The target was a demethylase from Prevotellaceae, or possibly one domain of it.

Target sequence: MASIVRNEKGFKVIKIDRDELQQAVGSPGICDFCSDTPKEGYYIAVLNSWRCPVCYHEWIKHATYHKEDKPIEERNYEYMKEQLENNRNR

Starting minibinder, 90 residues: MEYSLELNAEILDANGNVKETLTGAEESKDESYIHHRAEIHHSWAVKSFYAFVASQEEPEEYRLVGDVKIFADGVLIDTLPVKGSLRKNN

Structure prediction before any mutation:
């Protein structure tokens, strides 16, 4: 089940199982960085990217929050939340 | 110091023929921002690859190959690989 992930850098991140991601938005269900097929991954809204745990934790380690991207991050985040919610209510 | 990025990637069919090219470029005086934008270009290339494969009719394997290069005053300082592999199913 998808869940919101807190992080110290303020990025909007959702932990989403591969199966739920595939059902909600028709994803191929692979890590957008390394092409691995994890059972669960992290949707990084500012990047519009779903990554396996290894790739997510590597990214967050070096990532810097940039307020210029806030509108794009919010749009992506709200869209993904809406798709996940719609999938649950089907 | 002037930082720049260049996205250059290709979508290949099973025989190695180029089906699409994906390009992008940005500049910034802020190094952390250019690295952040490189991640966004990477994500765009991967999502474009997924959309391309989904639009194909033939069951065939496609590959994404390329990178996002980051330069400081024209000198290469980092390379972010852009890669993927997906098979179009029936």
């Amino acid at each position: 089940m998808a869940s919101i992930v807190r992080n110290e850098k303020g990025f909007k991140v959702i932990k989403i199982d591969r199966d739920e991601l595939q059902q909600a938005v028709g994803s191929p269900g692979i890590c957008d960085f390394c092409s691995d097929t994890p059972k669960e991954g992290y949707y990084i809204a500012v990047l519009n990217s779903w990554r396996c745990p290894v790739c997510y934790h590597e990214w967050i380690k070096h990532a810097t929050y940039h307020k210029e991207d806030k509108p794009i991050e919010e749009r992506n985040y709200e869209y993904m939340k809406e798709q996940l919610e719609n999938n649950r209510n089907r | 110091m002037e930082y720049s990025l260049e996205l250059n990637a290709e979508i290949l069919d099973a025989n190695g023929n180029v089906k699409e090219t994906l390009t992008g470029a940005e500049e910034s005086k802020d190094e952390s921002y250019i690295h952040h934008r490189a991640e966004i270009h990477h994500s765009w290339a991967v999502k474009s690859f997924y959309a391309f494969v989904a639009s194909q009719e033939e069951p065939e394997e496609y590959r994404l190959v390329g990178d996002v290069k980051i330069f400081a005053d024209g000198v290469l300082i980092d390379t972010l690989p852009v890669k993927g592999s997906l098979r179009k199913n029936n």

Every structure and every effect described here came from computational prediction, with nothing measured in a laboratory.

The first candidate carried G84A in the binder's fourth strand, where glycine had only grazed target S35. It came out ahead of the starting design in the prediction and became the parent, the design on which further swaps were made. Alanine also made only marginal contact with S35, so the contacts did not explain the gain. It may have steadied the strand, since its backbone is less flexible than that of glycine.

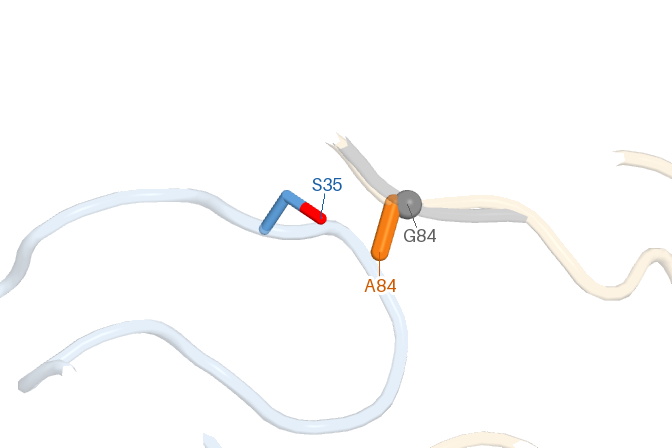
Binder swap G84A beside target S35, with the old side chain in gray, the new one in orange and the target in blue. The close-ups each come from a single predicted structure, whose polar contacts are dashed; only those that persist from model to model count as bonds in the text.

V46M altered a valine in the binder's first helix that rested against target D32. The swap was expected to hurt and was dropped. Methionine still met D32, and the backbone of binder K83 gained a hydrogen bond to target S35. No lost contact accounted for the result, though a longer, more flexible side chain may have been costlier to hold in place.

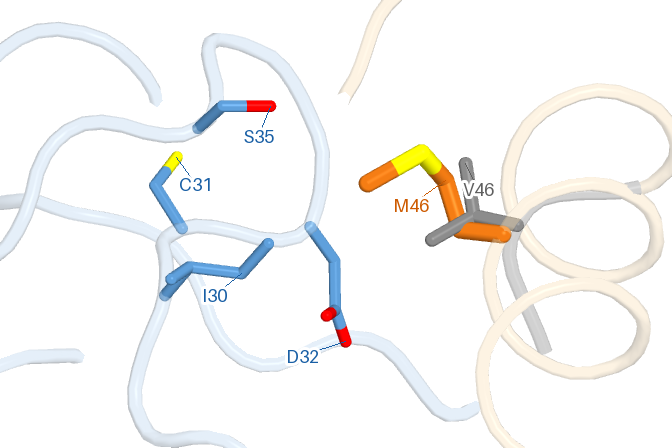
Binder swap V46M with target I30, C31, D32 and S35.

In the same helix, I40A shortened an isoleucine that lightly touched target V46 and L47. This candidate fell far behind the parent in the prediction. It could not be placed on the target with confidence, so its contacts were unknown. The shape and hydrophobic bulk of isoleucine probably helped seat the helix more than its sparse contacts suggested.

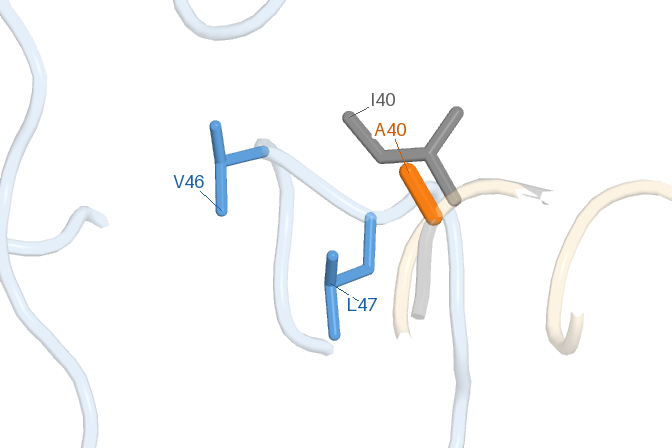
Binder swap I40A near target V46 and L47.

The next candidate combined S32V and E39Q. Binder S32 had brushed target T64 and H66, while binder E39 lay against target L47 and W59 and formed a salt bridge with target R51. Together the swaps were expected to hurt greatly, and no reliable bound arrangement emerged. Glutamine keeps roughly the shape of glutamate but lacks its charge, making loss of the salt bridge a plausible cause, although the valine could also have contributed.

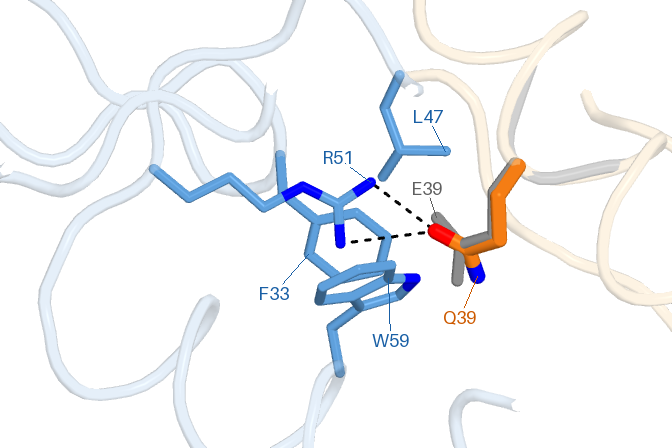
Binder swap E39Q among target F33, L47, R51 and W59.

K47M and L86I were made together. In the binder helix, K47 had formed a salt bridge with target D32 and leaned on target N48; in the fourth strand, L86 covered target P28 and I30. The pair came out behind in the prediction. Isoleucine kept both hydrophobic contacts, but methionine scarcely reached D32 or N48, and binder S43 lost its hydrogen bond to the N48 backbone. The missing charge pair seemed the likeliest reason, though neither swap was isolated.

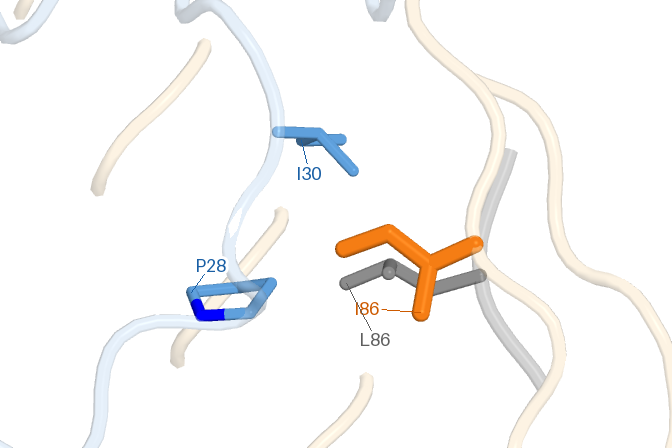
Binder swap L86I next to target P28 and I30.

E39Y, on its own, replaced the binder glutamate that paired with target R51 and contacted target L47 and W59. The prediction put it far behind the parent, with no dependable model of the complex. Tyrosine is bulky and, like the glutamine tried earlier, neutral, which suggested that the site needed a negative charge facing R51.

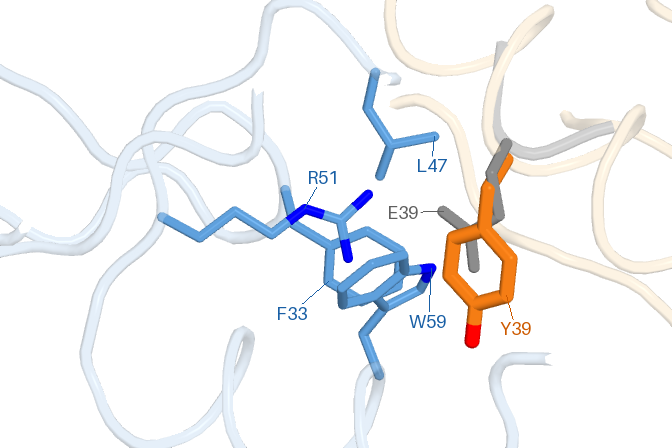
Binder swap E39Y with target F33, L47, R51 and W59.

Another candidate joined S32V to A84G, which restored the starting glycine. Both old residues had made only faint contact, binder S32 with target T64 and H66 and binder A84 with target S35. The combination was expected to hurt severely, and the binder's placement became uncertain. The reversal presumably gave up the earlier gain, but the starting design had formed an interface with that glycine. Suspicion therefore fell on valine, now shared by two such candidates, which is poorly suited to helices and lacks serine's hydroxyl.

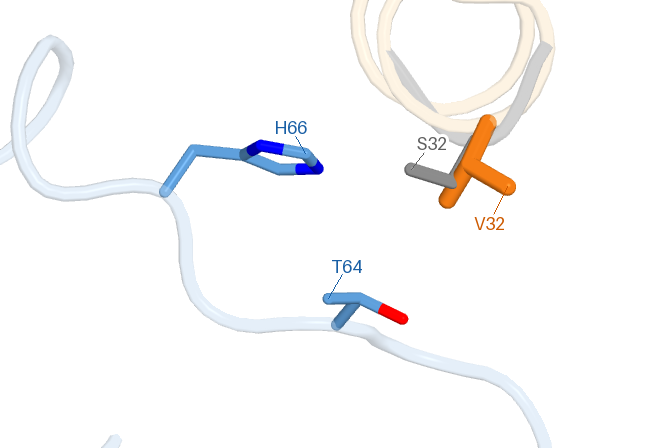
Binder swap S32V beside target T64 and H66.

H36Q was paired with E58N. Binder H36 had nestled against target V46, H66 and D69 and hydrogen-bonded to D69, whereas binder E58 lay in a loop without persistent target contact. This candidate came out behind in the prediction. Glutamine retained the H66 contact and the D69 bond but gave up the other packing. Binder S32 gained a hydrogen bond to H66, and binder Y33 and I40 gained packing with target E68 and L47, respectively. However, binder Y50 lost its hold on target D32, and binder S43 its bond to the target N48 backbone. These mixed changes did not single out either swap.

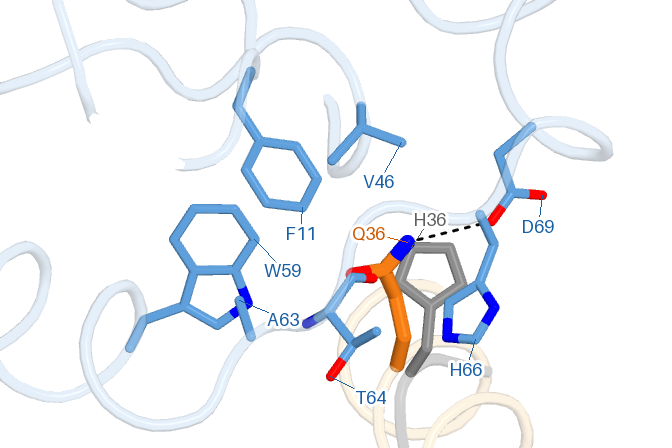
Binder swap H36Q and nearby target residues, including V46, H66 and D69.

The loop swap E58N, away from any steady contact, next accompanied I40M, at the binder isoleucine that skimmed target V46 and L47. These swaps were expected to hurt badly, and no trustworthy complex was obtained. Because the previous candidate had retained an interface with E58N, methionine was the stronger suspect. Taken with I40A, this hinted that the position needed isoleucine's compact, branched shape as well as its hydrophobicity.

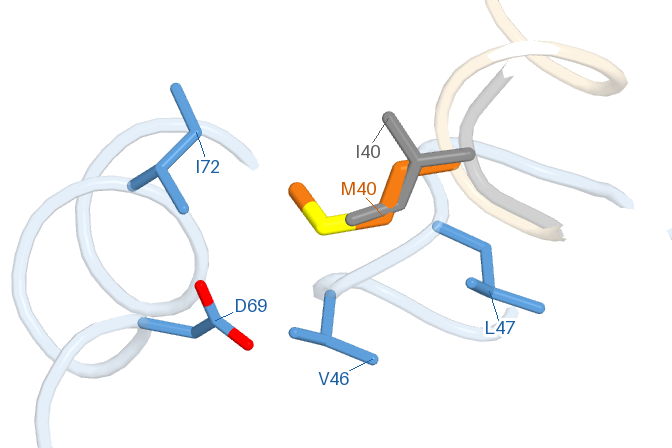
Binder swap I40M with target V46, L47, D69 and I72.

S43K and K83R followed. Binder S43 had sat against target L47 and hydrogen-bonded to the backbone of L47 and N48, while binder K83 just reached target F33 and S35. In the prediction the candidate finished far behind, lacking a well-defined position on the target. K83R conserved the charge at a peripheral site, so the more probable cause was a long lysine crowded against the target backbone.

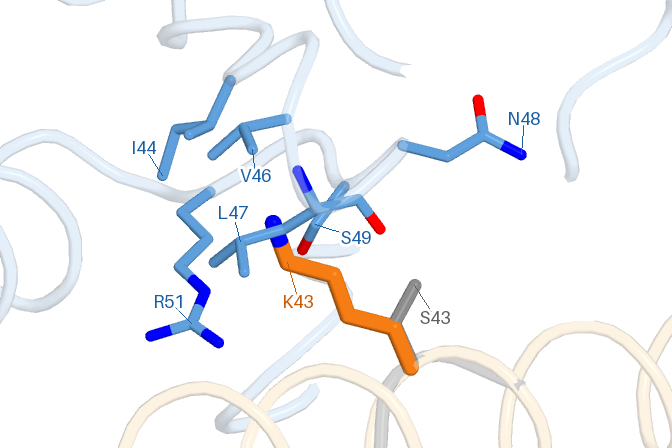
Binder swap S43K, overlaid on the parent's pose, with target residues including L47, N48 and S49.

E39Y was then combined with L80M, changing both the binder glutamate beside target L47, R51 and W59 and a strand leucine that rested on target F33. The pair was expected to hurt greatly, and again no binding arrangement was predicted with confidence. E39Y alone had done the same, so nothing could be concluded about the methionine.

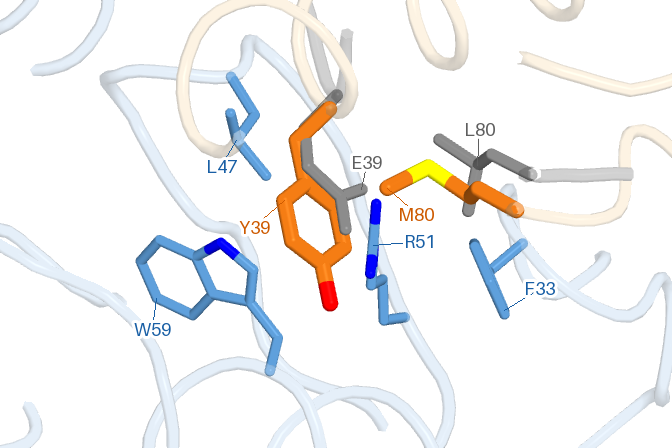
Binder swaps E39Y and L80M with target F33, L47, R51 and W59.

Y50K and L86W changed two binder residues that shared the patch formed by target P28 and I30. Y50 had also pressed against target D32 and hydrogen-bonded to it. The candidate came out far behind in the prediction and could not be reliably positioned. Lysine may have been a poor substitute for an aromatic ring on this nonpolar patch, tryptophan may have been too large, or both.

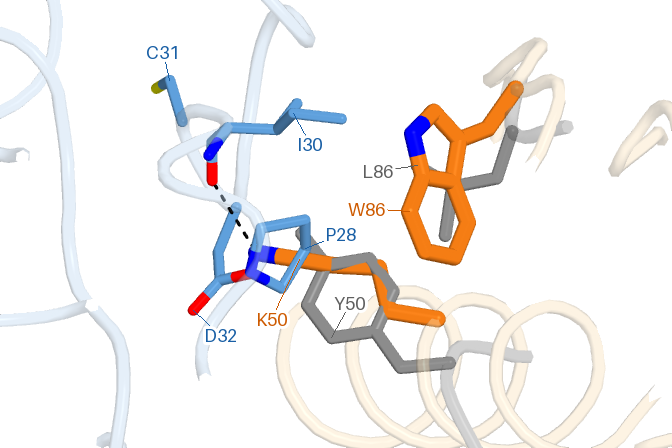
Binder swaps Y50K and L86W near target P28, I30, C31 and D32.

K47L and L80F replaced the binder lysine that engaged target D32 and N48 and the binder leucine that met target F33. The prediction left this pair far behind, with the bound structure unresolved. As with K47M, the charge facing D32 was removed, which offered one explanation. Crowding of F33 by the larger phenylalanine offered another.

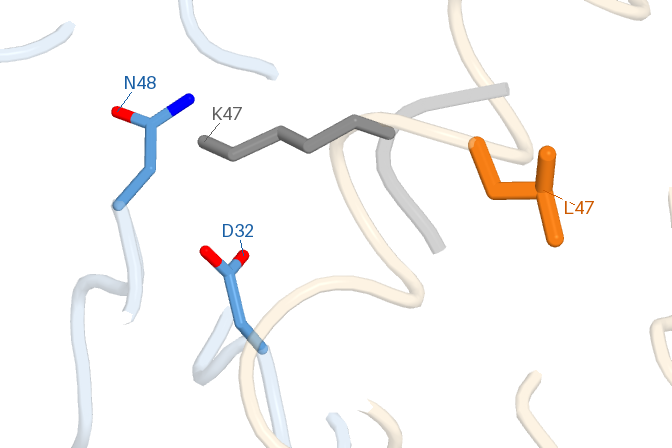
Binder swap K47L, overlaid on the parent's pose, beside target D32 and N48.

The parent, still carrying only G84A, next received H36Q and S43T. Binder H36 had contacted target V46, H66 and D69, and binder S43 had bonded to the backbone of target L47 and N48. This candidate came out far ahead in the prediction and became the new parent. Threonine kept the L47 backbone bond and fitted against target L47, N48 and S49, although binder K47 no longer packed against N48. Glutamine again touched H66 and bonded to D69. Nearby, binder S32 gained a hydrogen bond to H66, and binder Y33 gained one to D69 along with contact to target E68. Several of these changes had also appeared when H36Q accompanied E58N, so threonine may have made the difference, alone or with glutamine, but no candidate isolated it.

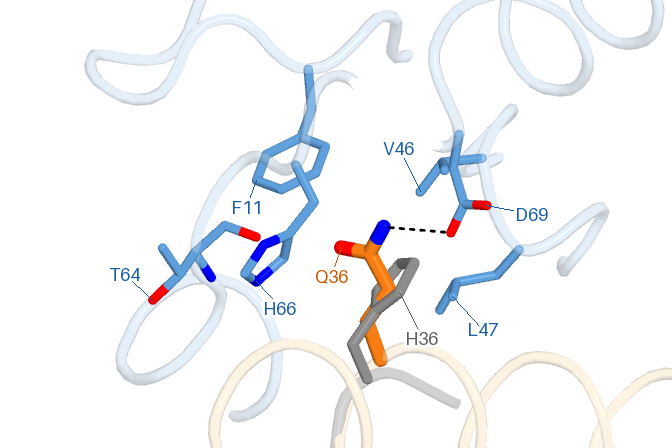
Binder swap H36Q among target F11, V46, L47, T64, H66 and D69.

S4T and T43G came next. Binder S4, in the first strand, had no lasting contact with the target, while binder T43 lay against target L47, N48 and S49 and bonded to the L47 backbone. The swaps were expected to help, and both passed into the parent. Glycine only grazed L47, T4 remained off the interface, and binder I40 gained packing against target V46. The side-chain hydrogen bond at position 43 was evidently dispensable. Removing that side chain may have let the helix settle closer, or threonine, which favors strands, may have stabilized the fold at position 4.

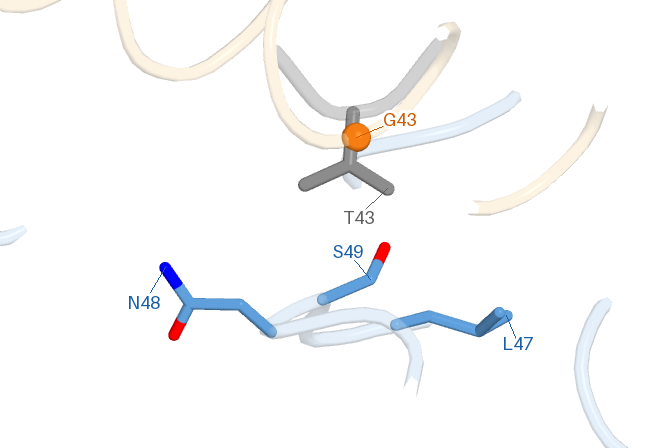
Binder swap T43G beside target L47, N48 and S49.

Q36R and A84L enlarged two binder residues: the glutamine that touched target H66 and bonded to D69, and the alanine at the edge of target S35. The result came out behind the parent in the prediction. Arginine formed a salt bridge with D69, bonded to the target T64 backbone and contacted target F11 and H66, while leucine spread over target D32 through S35. Meanwhile, binder Y33 lost its packing against D69, and binder E39 lost its salt bridge with target R51 and traded packing against target W59 for a hydrogen bond. The added contacts apparently came at the expense of more valuable ones.

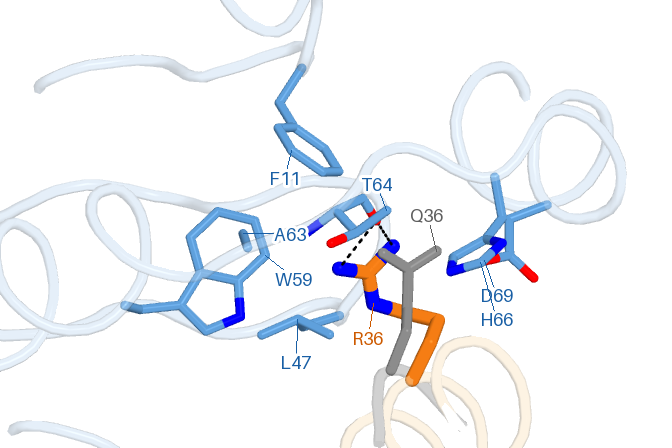
Binder swap Q36R and surrounding target residues, including F11, T64, H66 and D69.

Y33S was tested with K47L. Binder Y33 had lain across target H66, E68 and D69 and hydrogen-bonded to D69, while binder K47 paired with target D32 and bonded to the target N48 backbone. These swaps were expected to hurt severely. The serine residue still touched H66 and formed hydrogen bonds to H66 and E68, but no longer engaged D69; leucine simply rested against N48. Loss of the broad aromatic surface and of the salt bridge could each have contributed.

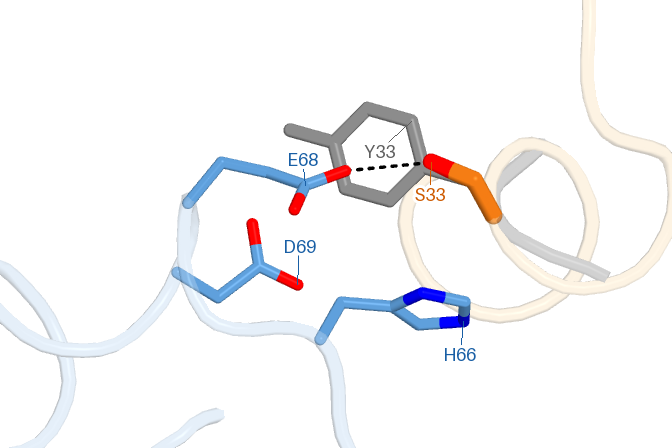
Binder swap Y33S with target H66, E68 and D69.

R37K and Y50A replaced the binder arginine that formed a salt bridge with target D69 and the binder tyrosine that covered target P28, I30 and D32. The candidate landed far behind in the prediction, without a credible bound structure. Lysine preserved the positive charge, whereas alanine removed both ring and hydroxyl, so Y50A was the likelier cause. That agreed with the candidate carrying Y50K, although a need for arginine could not be excluded.

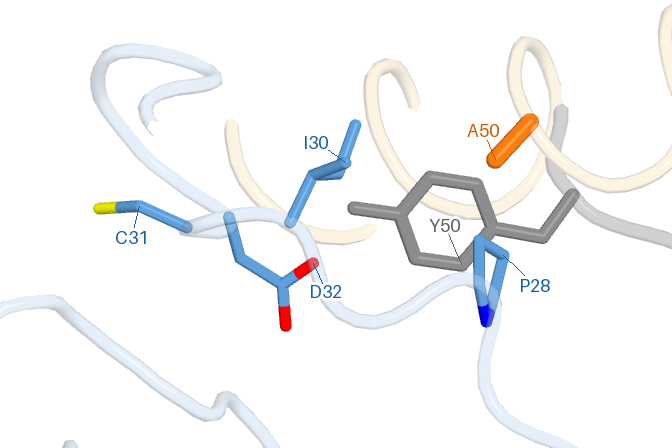
Binder swap Y50A near target P28, I30, C31 and D32.

The best design overall was the parent produced by S4T and T43G. It differed from the start by S4T, H36Q, S43G and G84A, came out far ahead of it in the prediction, and had a confidently modelled interface.

Final sequence: MEYTLELNAEILDANGNVKETLTGAEESKDESYIHQRAEIHHGWAVKSFYAFVASQEEPEEYRLVGDVKIFADGVLIDTLPVKASLRKNN

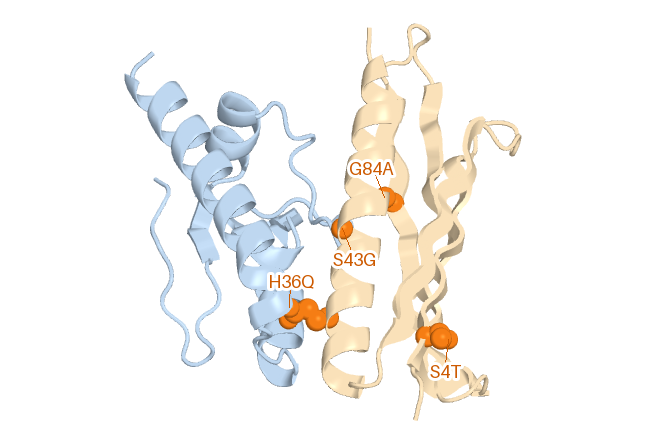
The whole final complex, with the target in pale blue, the binder in pale orange and the side chains that differ from the start as orange spheres.

Overall, the predictions favored a binder whose first helix matched the target's charges, with E39 facing target R51, K47 facing target D32 and R37 facing target D69. The evidence was most direct for E39, since the other two were changed only in pairs. Aromatic side chains flanked these residues, binder Y33 over target H66, E68 and D69 and binder Y50 over target P28, I30 and D32. Branched hydrophobic residues were preferred at binder I40 and V46. Binder H42 and L80 covered target F33, and binder L86 met target P28, though their separate contributions were not established.

The predictions also favored polar residues near target H66, namely binder S32 and, in combination with a change at position 43, Q36. Small side chains suited two other binder sites: glycine or threonine at 43 and alanine at 84. Candidates fared worse when they neutralized a salt bridge, removed either interface tyrosine, reshaped binder I40 or V46, or included valine at 32 or a long side chain at 43. Adding bulk at binder positions 36 and 84 together was also disfavored, even though it created new contacts with the target.